# Reading an antibody interface on a ligase BRCT domain, mutation by mutation

The surface covered here is a mixed one: small and greasy helix residues in the middle, with loops around them that offer hydroxyls, exposed backbone and several acids. It belongs to the BRCT domain of DNA ligase from Idiomarina loihiensis, and the binder is an antibody Fv. The structures are models, and every verdict on binding below comes from computed interface scores, not from an experiment.

Target sequence: VQSDRLSGNTYVITGTLSTMTRDEAKSALEALGAKVASSVSKKTTALVAGENAGSKLTKAQSLGLDILDENALAELLSD

Starting binder, heavy chain (HC) and light chain (LC): VH: QVQLVQSGSELKKPGASVKVSCKASGYKRKLRVINWVRQAPGQGLEWMGWIFAIFGRQTYAQGFTGRFVFSLDTSVSTAYLQISSLKAEDTAVYYCARYMFKRDRKTNRYVFEAVWGQGTTVTVSS VL: DIQMTQSPSTLSASVGDRVTITCRASQSIIYFLAWYQQKPGKAPKLLIYKASILESGVPSRFSGSGSGTEFTLTISSLQPDDFATYYCQQLIYSPYTFGQGTKLEIK

Folding the sequences together gives this model.
């Protein structure tokens, strides 16, 4: 763990990212102290949605969660 | 205040090279992501690509995979666009831009901001 | 790549008019759309993000709507300062393409 900047935050990643793999995204978020979960819940801070995000996107929208595109993810991962 | 300040206008001959700089100020953290946008005279905005320093990765839009090179020096918070073997059609204004997504601690919502440099005019003529 | 198509390409209008500019995406971008205003010689200025959220400092006569593939920028009562070129940009997947622009001219 490189940092605690995102400590207390939980993300779900779904769909295909164009500039990184899901594992790269997961590892980068975890290095900043975040948790990366496999399913969306009310405790989820935001859903990171790539192309063809599917049913997790629908659930995140229905729960009123923030949805981050890949550009937002890139900024989140910036120091 | 977060700002992107670009280097001054350039007048170049075909075949030369140019390096446009884009310096970030007012950031608390090191600059790691910059987008580049081109606007030819009388034309619309064209996304050229971006550089993402965490993975050492640049992405170039179709048409910019060759003579265009993005780089980023995080120690001085400065991004660069280098164009080699300049052609007349490279005449354009080149913008750097950063899209900022910050979590507002009071509302727990993401706020979006777009910060643009002032533009650098590159003119390529005989 | 996601193609963004704006209409109209040029719009002539008078001060006080209600004007509408549309932007269509070739596939769903959900709400990841920004609207920009650009005046000659200046960098683009963000007006609206997430399709409908007004950027701080932007006059309330500007509004945005839409989701999925169809989006609209509306100026409810055109002012002299609003004559400019307007661009939409999708921000869901790279390449982060722009629409071709709409030039709003004084009649």
């Amino acid at each position: 763990v490189q940092s605690d900047r995102l400590s207390g935050n939980t993300y779900v990643i779904t769909g295909t990212l164009s500039t990184m793999t899901r594992d790269e995204a997961k590892s980068a978020l975890e290095a900043l102290g975040a948790k990366v979960a496999s399913s969306v819940s009310k405790k989820t801070t935001a859903l990171v949605a790539g192309e063809n995000a599917g049913s997790k996107l629908t659930k995140a929208q229905s729960l009123g969660l923030d949805i981050l595109d890949e550009n937002a993810l890139a900024e989140l991962l910036s120091d | 205040q977060v700002q992107l300040v670009q280097s001054g206008s350039e007048l170049k001959k075909p075949g030369a090279s140019v390096k446009v700089s884009c310096k970030a100020s007012g950031y608390k953290r090191k600059l790691r992501v910059i987008n580049w946008v081109r606007q030819a005279p009388g034309q619309g905005l064209e996304w050229m690509g971006w550089i993402f320093a965490i993975f050492g990765r640049q992405t170039y839009a179709q048409g910019f995979t060759g003579r265009f090179v993005f780089s980023l020096d995080t120690s001085v918070s400065t991004a660069y666009l280098q164009i080699s073997s300049l052609k007349a059609e490279d005449t354009a204004v080149y913008y750097c831009a950063r899209y900022m997504f910050k979590r507002d601690r009071k509302t727990n919502r993401y706020v979006f901001e777009a910060v643009w440099g002032q533009g650098t005019t590159v003119t390529v003529s005989s | 790549d996601i193609q963004m198509t704006q209409s109209p390409s040029t719009l002539s209008a008078s001060v006080g008019d209600r004007v509408t500019i549309t932007c269509r995406a070739s596939q769903s971008i959900i709400y990841f759309l920004a609207w920009y205003q650009q005046k000659p010689g200046k960098a683009p200025k963000l007006l609206i993000y997430k399709a409908s959220i007004l950027e701080s400092g932007v006059p309330s006569r500007f509004s945005g709507s839409g989701s999925g593939t169809e989006f609209t920028l509306t100026i409810s009562s055109l002012q002299p300062d609003d004559f400019a070129t307007y661009y939409c940009q999708q921000l869901i997947y790279s390449p982060y393409t722009f629409g071709q622009g709409t030039k709003l001219e004084i009649k």

Residues are counted straight along each chain as shown, not by an antibody numbering scheme. In the starting model, HC covers the helix residues Asn71 to Ser78 and the loop at Ser18 to Met20. HC Arg57 pairs with target Glu24, and HC Arg98 with target Glu75. LC sits over Gly50, Glu51, Leu57 and Ile67. Each mutant below was built on the best design so far.

## LC loops over target Ser18, Gly50 and Glu51

The first mutant carried I92L in LC CDR-L3. Summary for I92L: a predicted improvement, so it was carried forward. Ile92 had only grazed target Asp69, whereas Leu92 packed against Gly50 in the neighboring loop. Leucine's differently branched side chain may simply reach that spot better.

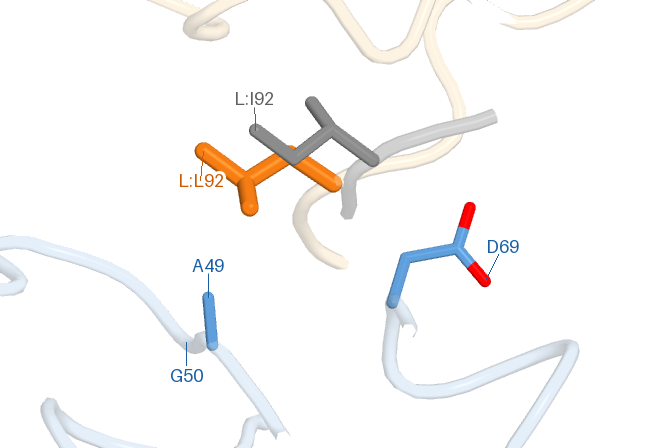
LC I92L with target Ala49, Gly50 and Asp69; the old side chain is gray, the new one orange and the target's residues blue. Here and below, any dashes link polar atoms that lie close in one sampled model; the discussion ignores those that don't recur across predictions.

Next came S94E, two positions along in the same LC loop. In the S94E variant, the binder's hold on the target was predicted to be far weaker, and the mutation was dropped. Ser94 had hydrogen-bonded to target Ser18 through both its side chain and its backbone. Glu94 could not be placed reliably in the model. A likely reason is that a larger, charged side chain is a poor stand-in for a small hydroxyl here.

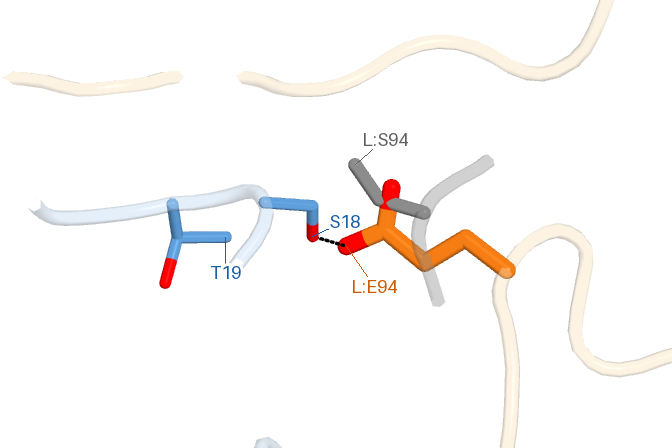
LC S94E with target Ser18 and Thr19.

The Q27L mutant changed LC CDR-L1. Carrying Q27L, the binder was predicted to bind worse than the best design so far, which stayed in place. Gln27 had hydrogen-bonded to target Glu51, and Leu27 settled on nothing, plausibly because its side chain cannot hydrogen-bond. LC Tyr31 also lost its packing on target Ile67. HC gained a little in return: Thr59 packed on Ser18, and the backbone of Tyr99 hydrogen-bonded to Asn71.

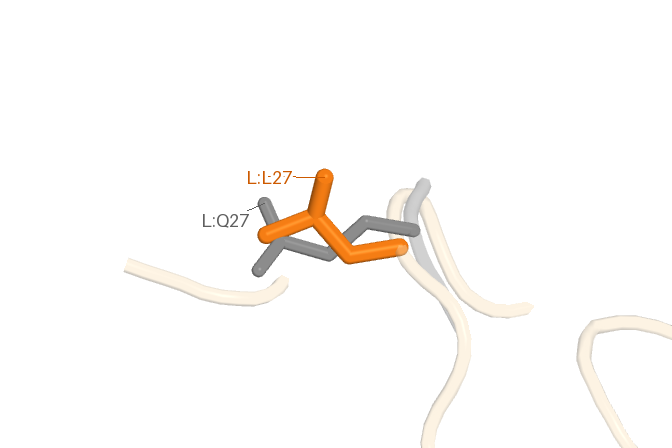
LC Q27L, with the old binder laid onto the new pose.

## HC CDR-H2 at target Glu24, and LC CDR-L1 at target Leu57 and Ile67

This mutant paired R57L in HC CDR-H2 with F32W in LC CDR-L1. Following R57L and F32W, the binder was expected to hold the target far less tightly, so neither was kept. Arg57 had made a salt bridge with target Glu24 and a side-chain hydrogen bond to the backbone of Thr19. Phe32 had packed on Ile67, Leu68 and Asp69. Neither replacement had a dependable modelled position. Leucine cannot form a salt bridge, which may have hurt, but the pair doesn't show how the loss divides.

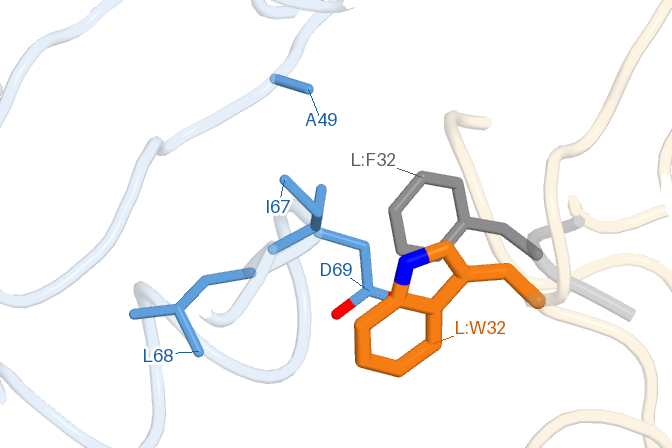
LC F32W with target Ala49, Ile67, Leu68 and Asp69.

I30F, also in CDR-L1, was tested alone. Introduced into this binder, I30F was a predicted setback for binding, and it was not carried forward. Ile30 had packed on target Leu57, a helix residue. Phe30 had no trustworthy placement, so the contacts don't say why the bulkier aromatic ring scored worse.

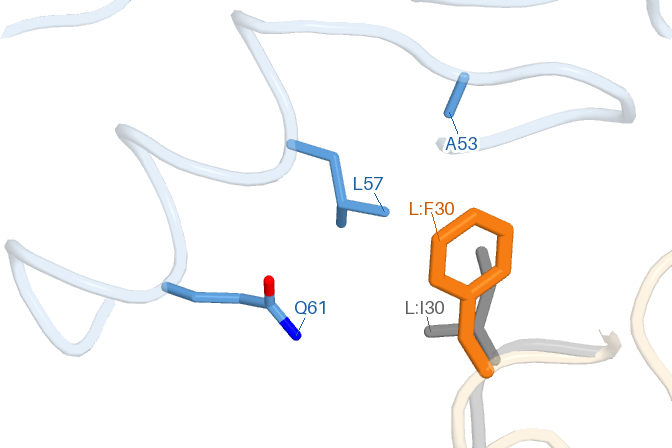
LC I30F, with the variant laid onto the earlier design's pose, and target Ala53, Leu57 and Gln61.

Another pair followed: F55I in HC CDR-H2 and F32E in LC CDR-L1. Summary for F55I with F32E: a large predicted setback, and the best design so far was unchanged. Phe55 had packed on target Met20 and Glu24, while Phe32 had its contacts with Ile67, Leu68 and Asp69. Both new side chains were too uncertain in the model to read. Glu32 would put a negative charge near Asp69, which may be unfavorable, but the two mutations can't be separated.

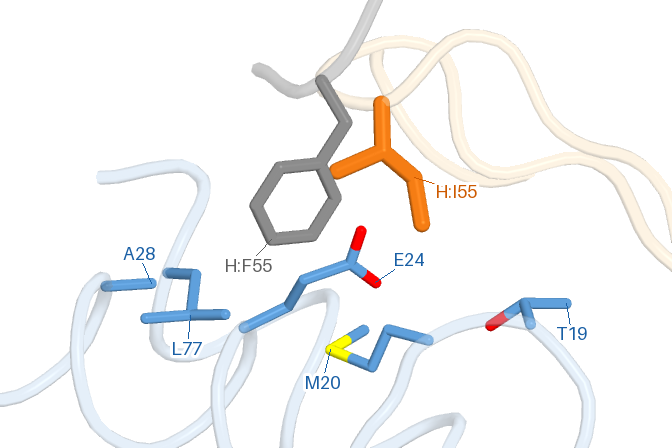
HC F55I with target Thr19, Met20, Glu24, Ala28 and Leu77.

R57S returned to HC position 57, this time by itself. In the R57S variant, the binder's hold on the target was predicted to be weaker, so Arg57 stayed. Ser57 still hydrogen-bonded to the backbone of target Thr19 and packed on that residue, but the salt bridge with Glu24 was gone. HC Ile54 also let go of Ser78. The missing charge pair is the likeliest reason, since serine kept the other polar contact.

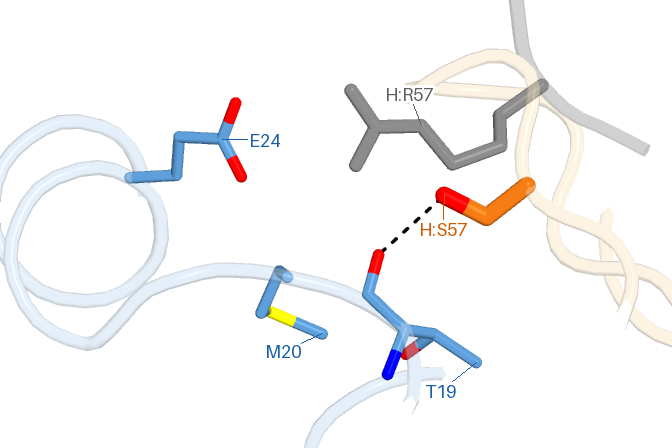
HC R57S with target Thr19, Met20 and Glu24.

## LC CDR-L3 near target Asp69

L91Y sits next to the Leu92 already adopted. Carrying L91Y, the binder was predicted to bind far better than the best design so far, and it became the new one. The contacts at the site itself don't explain this: Leu91 had only brushed target Asp69 and Asn71, and Tyr91 only brushed Asp69. The visible changes were across in HC. Val33 now packed on Asn71, Trp50 hydrogen-bonded to Thr19, and Phe52 reached Glu70. Against that, Trp50 lost its packing on Thr19 and Ala74, and Ile54 lost Ser78.

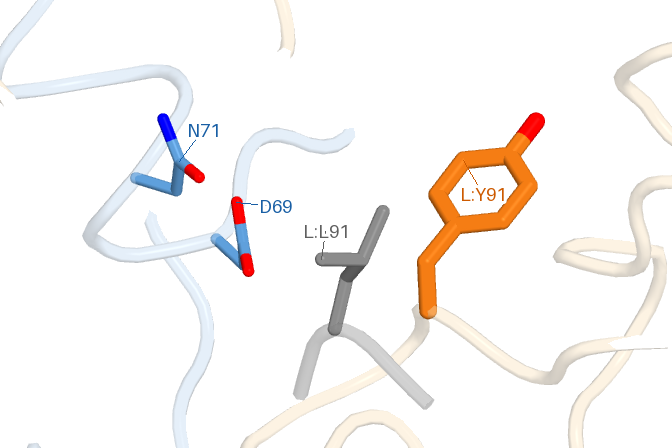
LC L91Y with target Asp69 and Asn71.

The next mutant combined M100S in HC CDR-H3 with Y93G in LC CDR-L3. Following M100S and Y93G, the binder was expected to grip the target far less tightly, and both were left out. Ser100 actually packed on target Glu75, which Met100 had scarcely met. Tyr93 had packed on Glu51, while Gly93 made only faint contact with Ser18 and Glu51. The whole pose shifted, and HC lost Val33's packing on Asn71 and Trp50's hydrogen bond to Thr19. Glycine has no side chain to pack with, a possible factor, though the mutations were not tested separately.

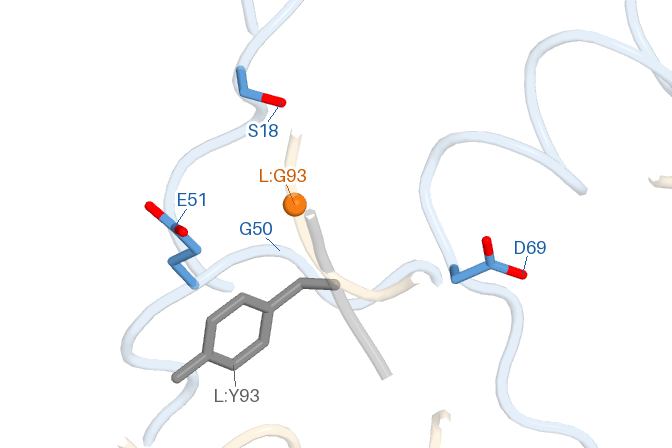
LC Y93G with target Ser18, Gly50, Glu51 and Asp69.

## HC CDR-H1 over the target helix at Asn71 to Ser78

V33L makes a small greasy residue in CDR-H1 slightly larger. Introduced into this binder, V33L was a large predicted setback for binding, and Val33 was retained. Val33 had packed on target Asn71, whereas Leu33 moved to Ala74 and Glu75. Around it, Trp50 and Thr59 lost hydrogen bonds to Thr19, and Phe52 lost Glu70, although Trp50 regained packing on Thr19 and Ala74. The extra size may have disturbed a well-fitted neighborhood.

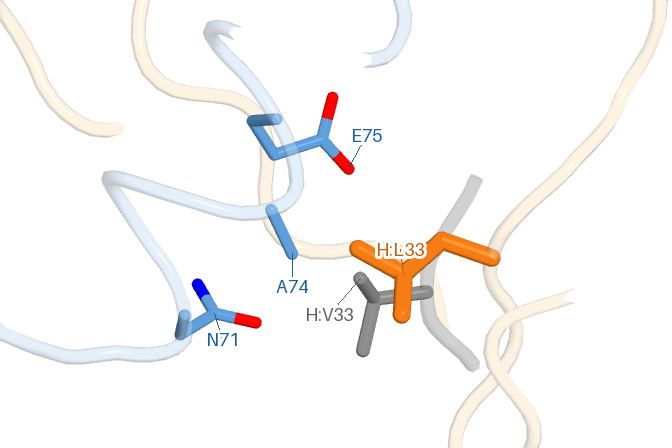
HC V33L with target Asn71, Ala74 and Glu75.

One position earlier, R32V in HC was combined with F32H in LC CDR-L1. Summary for R32V with F32H: a predicted improvement, and both were carried forward. HC Arg32 had packed on target Glu75 and Ser78; Val32 kept both and added Ala74. LC Phe32 had packed on Ile67; His32 kept that and added a side-chain hydrogen bond to Ile67's backbone. LC Lys50 also formed a salt bridge with Asp66. Histidine's mix of ring and polar groups plausibly suits its site, but the credit can't be split.

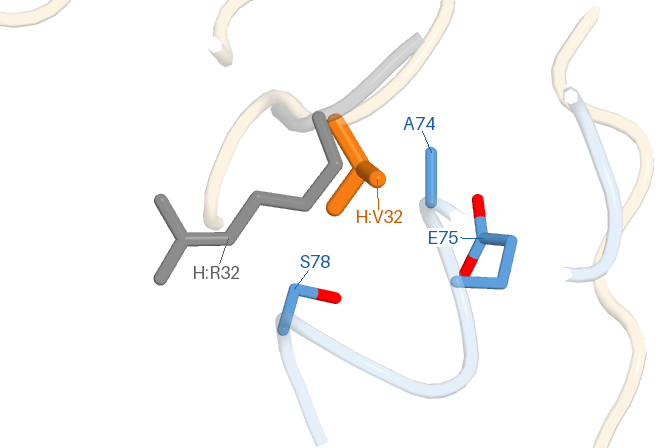
HC R32V with target Ala74, Glu75 and Ser78.

V33L was then repeated in this new background. In the V33L variant, the binder's hold on the target was again predicted to be weaker, and it was not adopted. Leu33 once more swapped Asn71 for Ala74 and Glu75. It seems to have crowded its neighbor, because Val32 lost its packing on those same two residues. The salt bridge between HC Lys28 and target Asp79 also went, despite new Trp50 contacts with Ser18, Thr19 and Ala74.

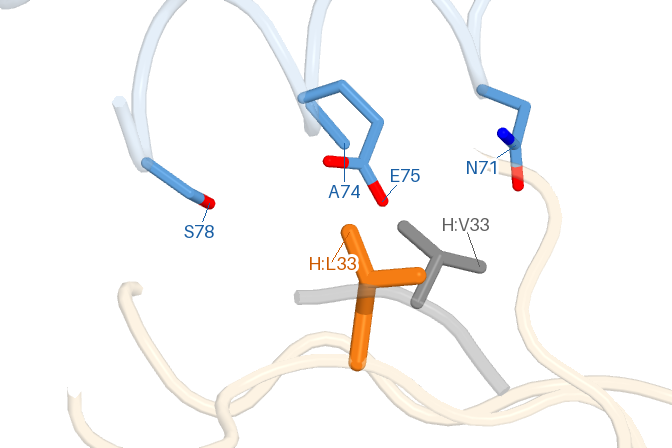
HC V33L with target Asn71, Ala74, Glu75 and Ser78.

## HC CDR-H3 at target Ala72, with CDR-H1 and CDR-H2 alongside

F101A trims a large aromatic in CDR-H3. Carrying F101A, the binder was predicted to bind about as well as the best design so far, so the design was left as it was. Ala101 still packed on target Ala72. HC Arg103 gained a hydrogen bond to Asn9, and Arg109 gained one to the backbone of Gly64 plus packing on Asp66, while Phe52 lost Asn71. Those gains may have offset the lost bulk.

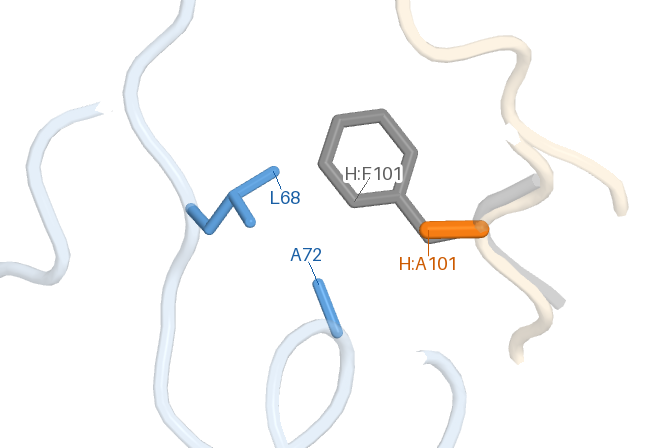
HC F101A with target Leu68 and Ala72.

The following mutant joined I54W in HC CDR-H2 to H32A in LC CDR-L1. Following I54W and H32A, the binder was expected to bind the target far less tightly, and neither was kept. Trp54 packed on target Leu77 and Ser78, where Ile54 had hardly touched Leu77. Ala32, however, lost both the packing on Ile67 and the hydrogen bond to its backbone, as its small side chain can't make one. HC Val32 and Lys28 lost contacts too. The pair leaves Trp54's own effect unknown.

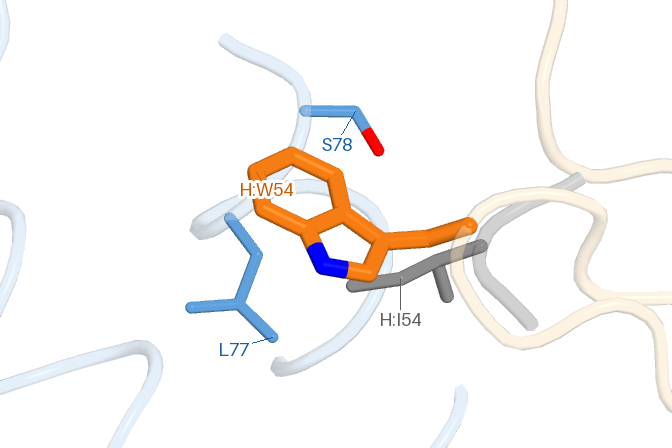
HC I54W with target Leu77 and Ser78.

F101A came back together with K30A in HC CDR-H1. Introduced into this binder, K30A with F101A was a neutral change by prediction, and the best design so far stood. Neither Lys30 nor Ala30 held a steady target contact, and Ala101 again packed on Ala72. HC Arg29 gained contacts with Ser78 and Ile54 packed on Leu77, while Lys28 lost its salt bridge with Asp79 and Phe52 lost Asn71.

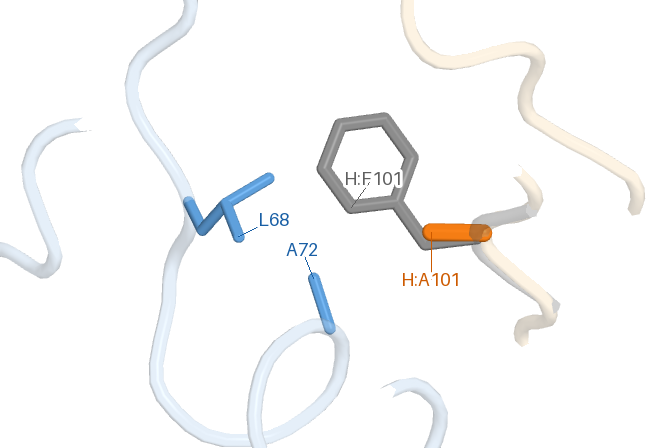
HC F101A with target Leu68 and Ala72.

## The full interface, and what this target wants

The overall best was the design with R32V in HC and L91Y, I92L and F32H in LC, predicted to bind far better than the starting binder.

Final binder: VH: QVQLVQSGSELKKPGASVKVSCKASGYKRKLVVINWVRQAPGQGLEWMGWIFAIFGRQTYAQGFTGRFVFSLDTSVSTAYLQISSLKAEDTAVYYCARYMFKRDRKTNRYVFEAVWGQGTTVTVSS VL: DIQMTQSPSTLSASVGDRVTITCRASQSIIYHLAWYQQKPGKAPKLLIYKASILESGVPSRFSGSGSGTEFTLTISSLQPDDFATYYCQQYLYSPYTFGQGTKLEIK

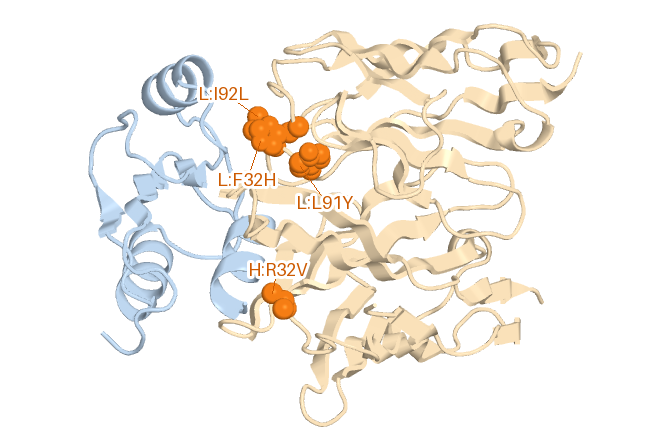
The whole final complex, with the target pale blue, the binder pale orange, and the side chains that differ from the start as orange spheres.

The predictions favor a positive charge facing target Glu24. HC Arg57 fills that role, and serine alone there was worse even with the Thr19 contact kept. Over the helix, they favor a compact greasy residue at HC 33, where leucine lost out in two backgrounds. Valine at HC 32 looks suitable, but it was only tested alongside the LC histidine.

On the LC side, the predictions favor a small hydroxyl at 94 facing Ser18, a hydrogen-bonding side chain at 27 near Glu51, isoleucine at 30 over Leu57, and leucine at 92 by Gly50. Tyrosine at 91 gave a large predicted gain that its own contacts don't explain. At LC 32, histidine came with a gain, while tryptophan, glutamate and alanine each appeared in a much weaker pair, so the preference for a ring that can also hydrogen-bond is suggestive only.

HC 101 appears tolerant, since alanine matched phenylalanine. Phe55 and Met100 in HC and Tyr93 in LC are best treated as open questions, because they were changed only in pairs. What the predictions advise against most clearly is adding bulk at HC 33 or LC 30, putting an acid at LC 94, and giving up the charge at HC 57.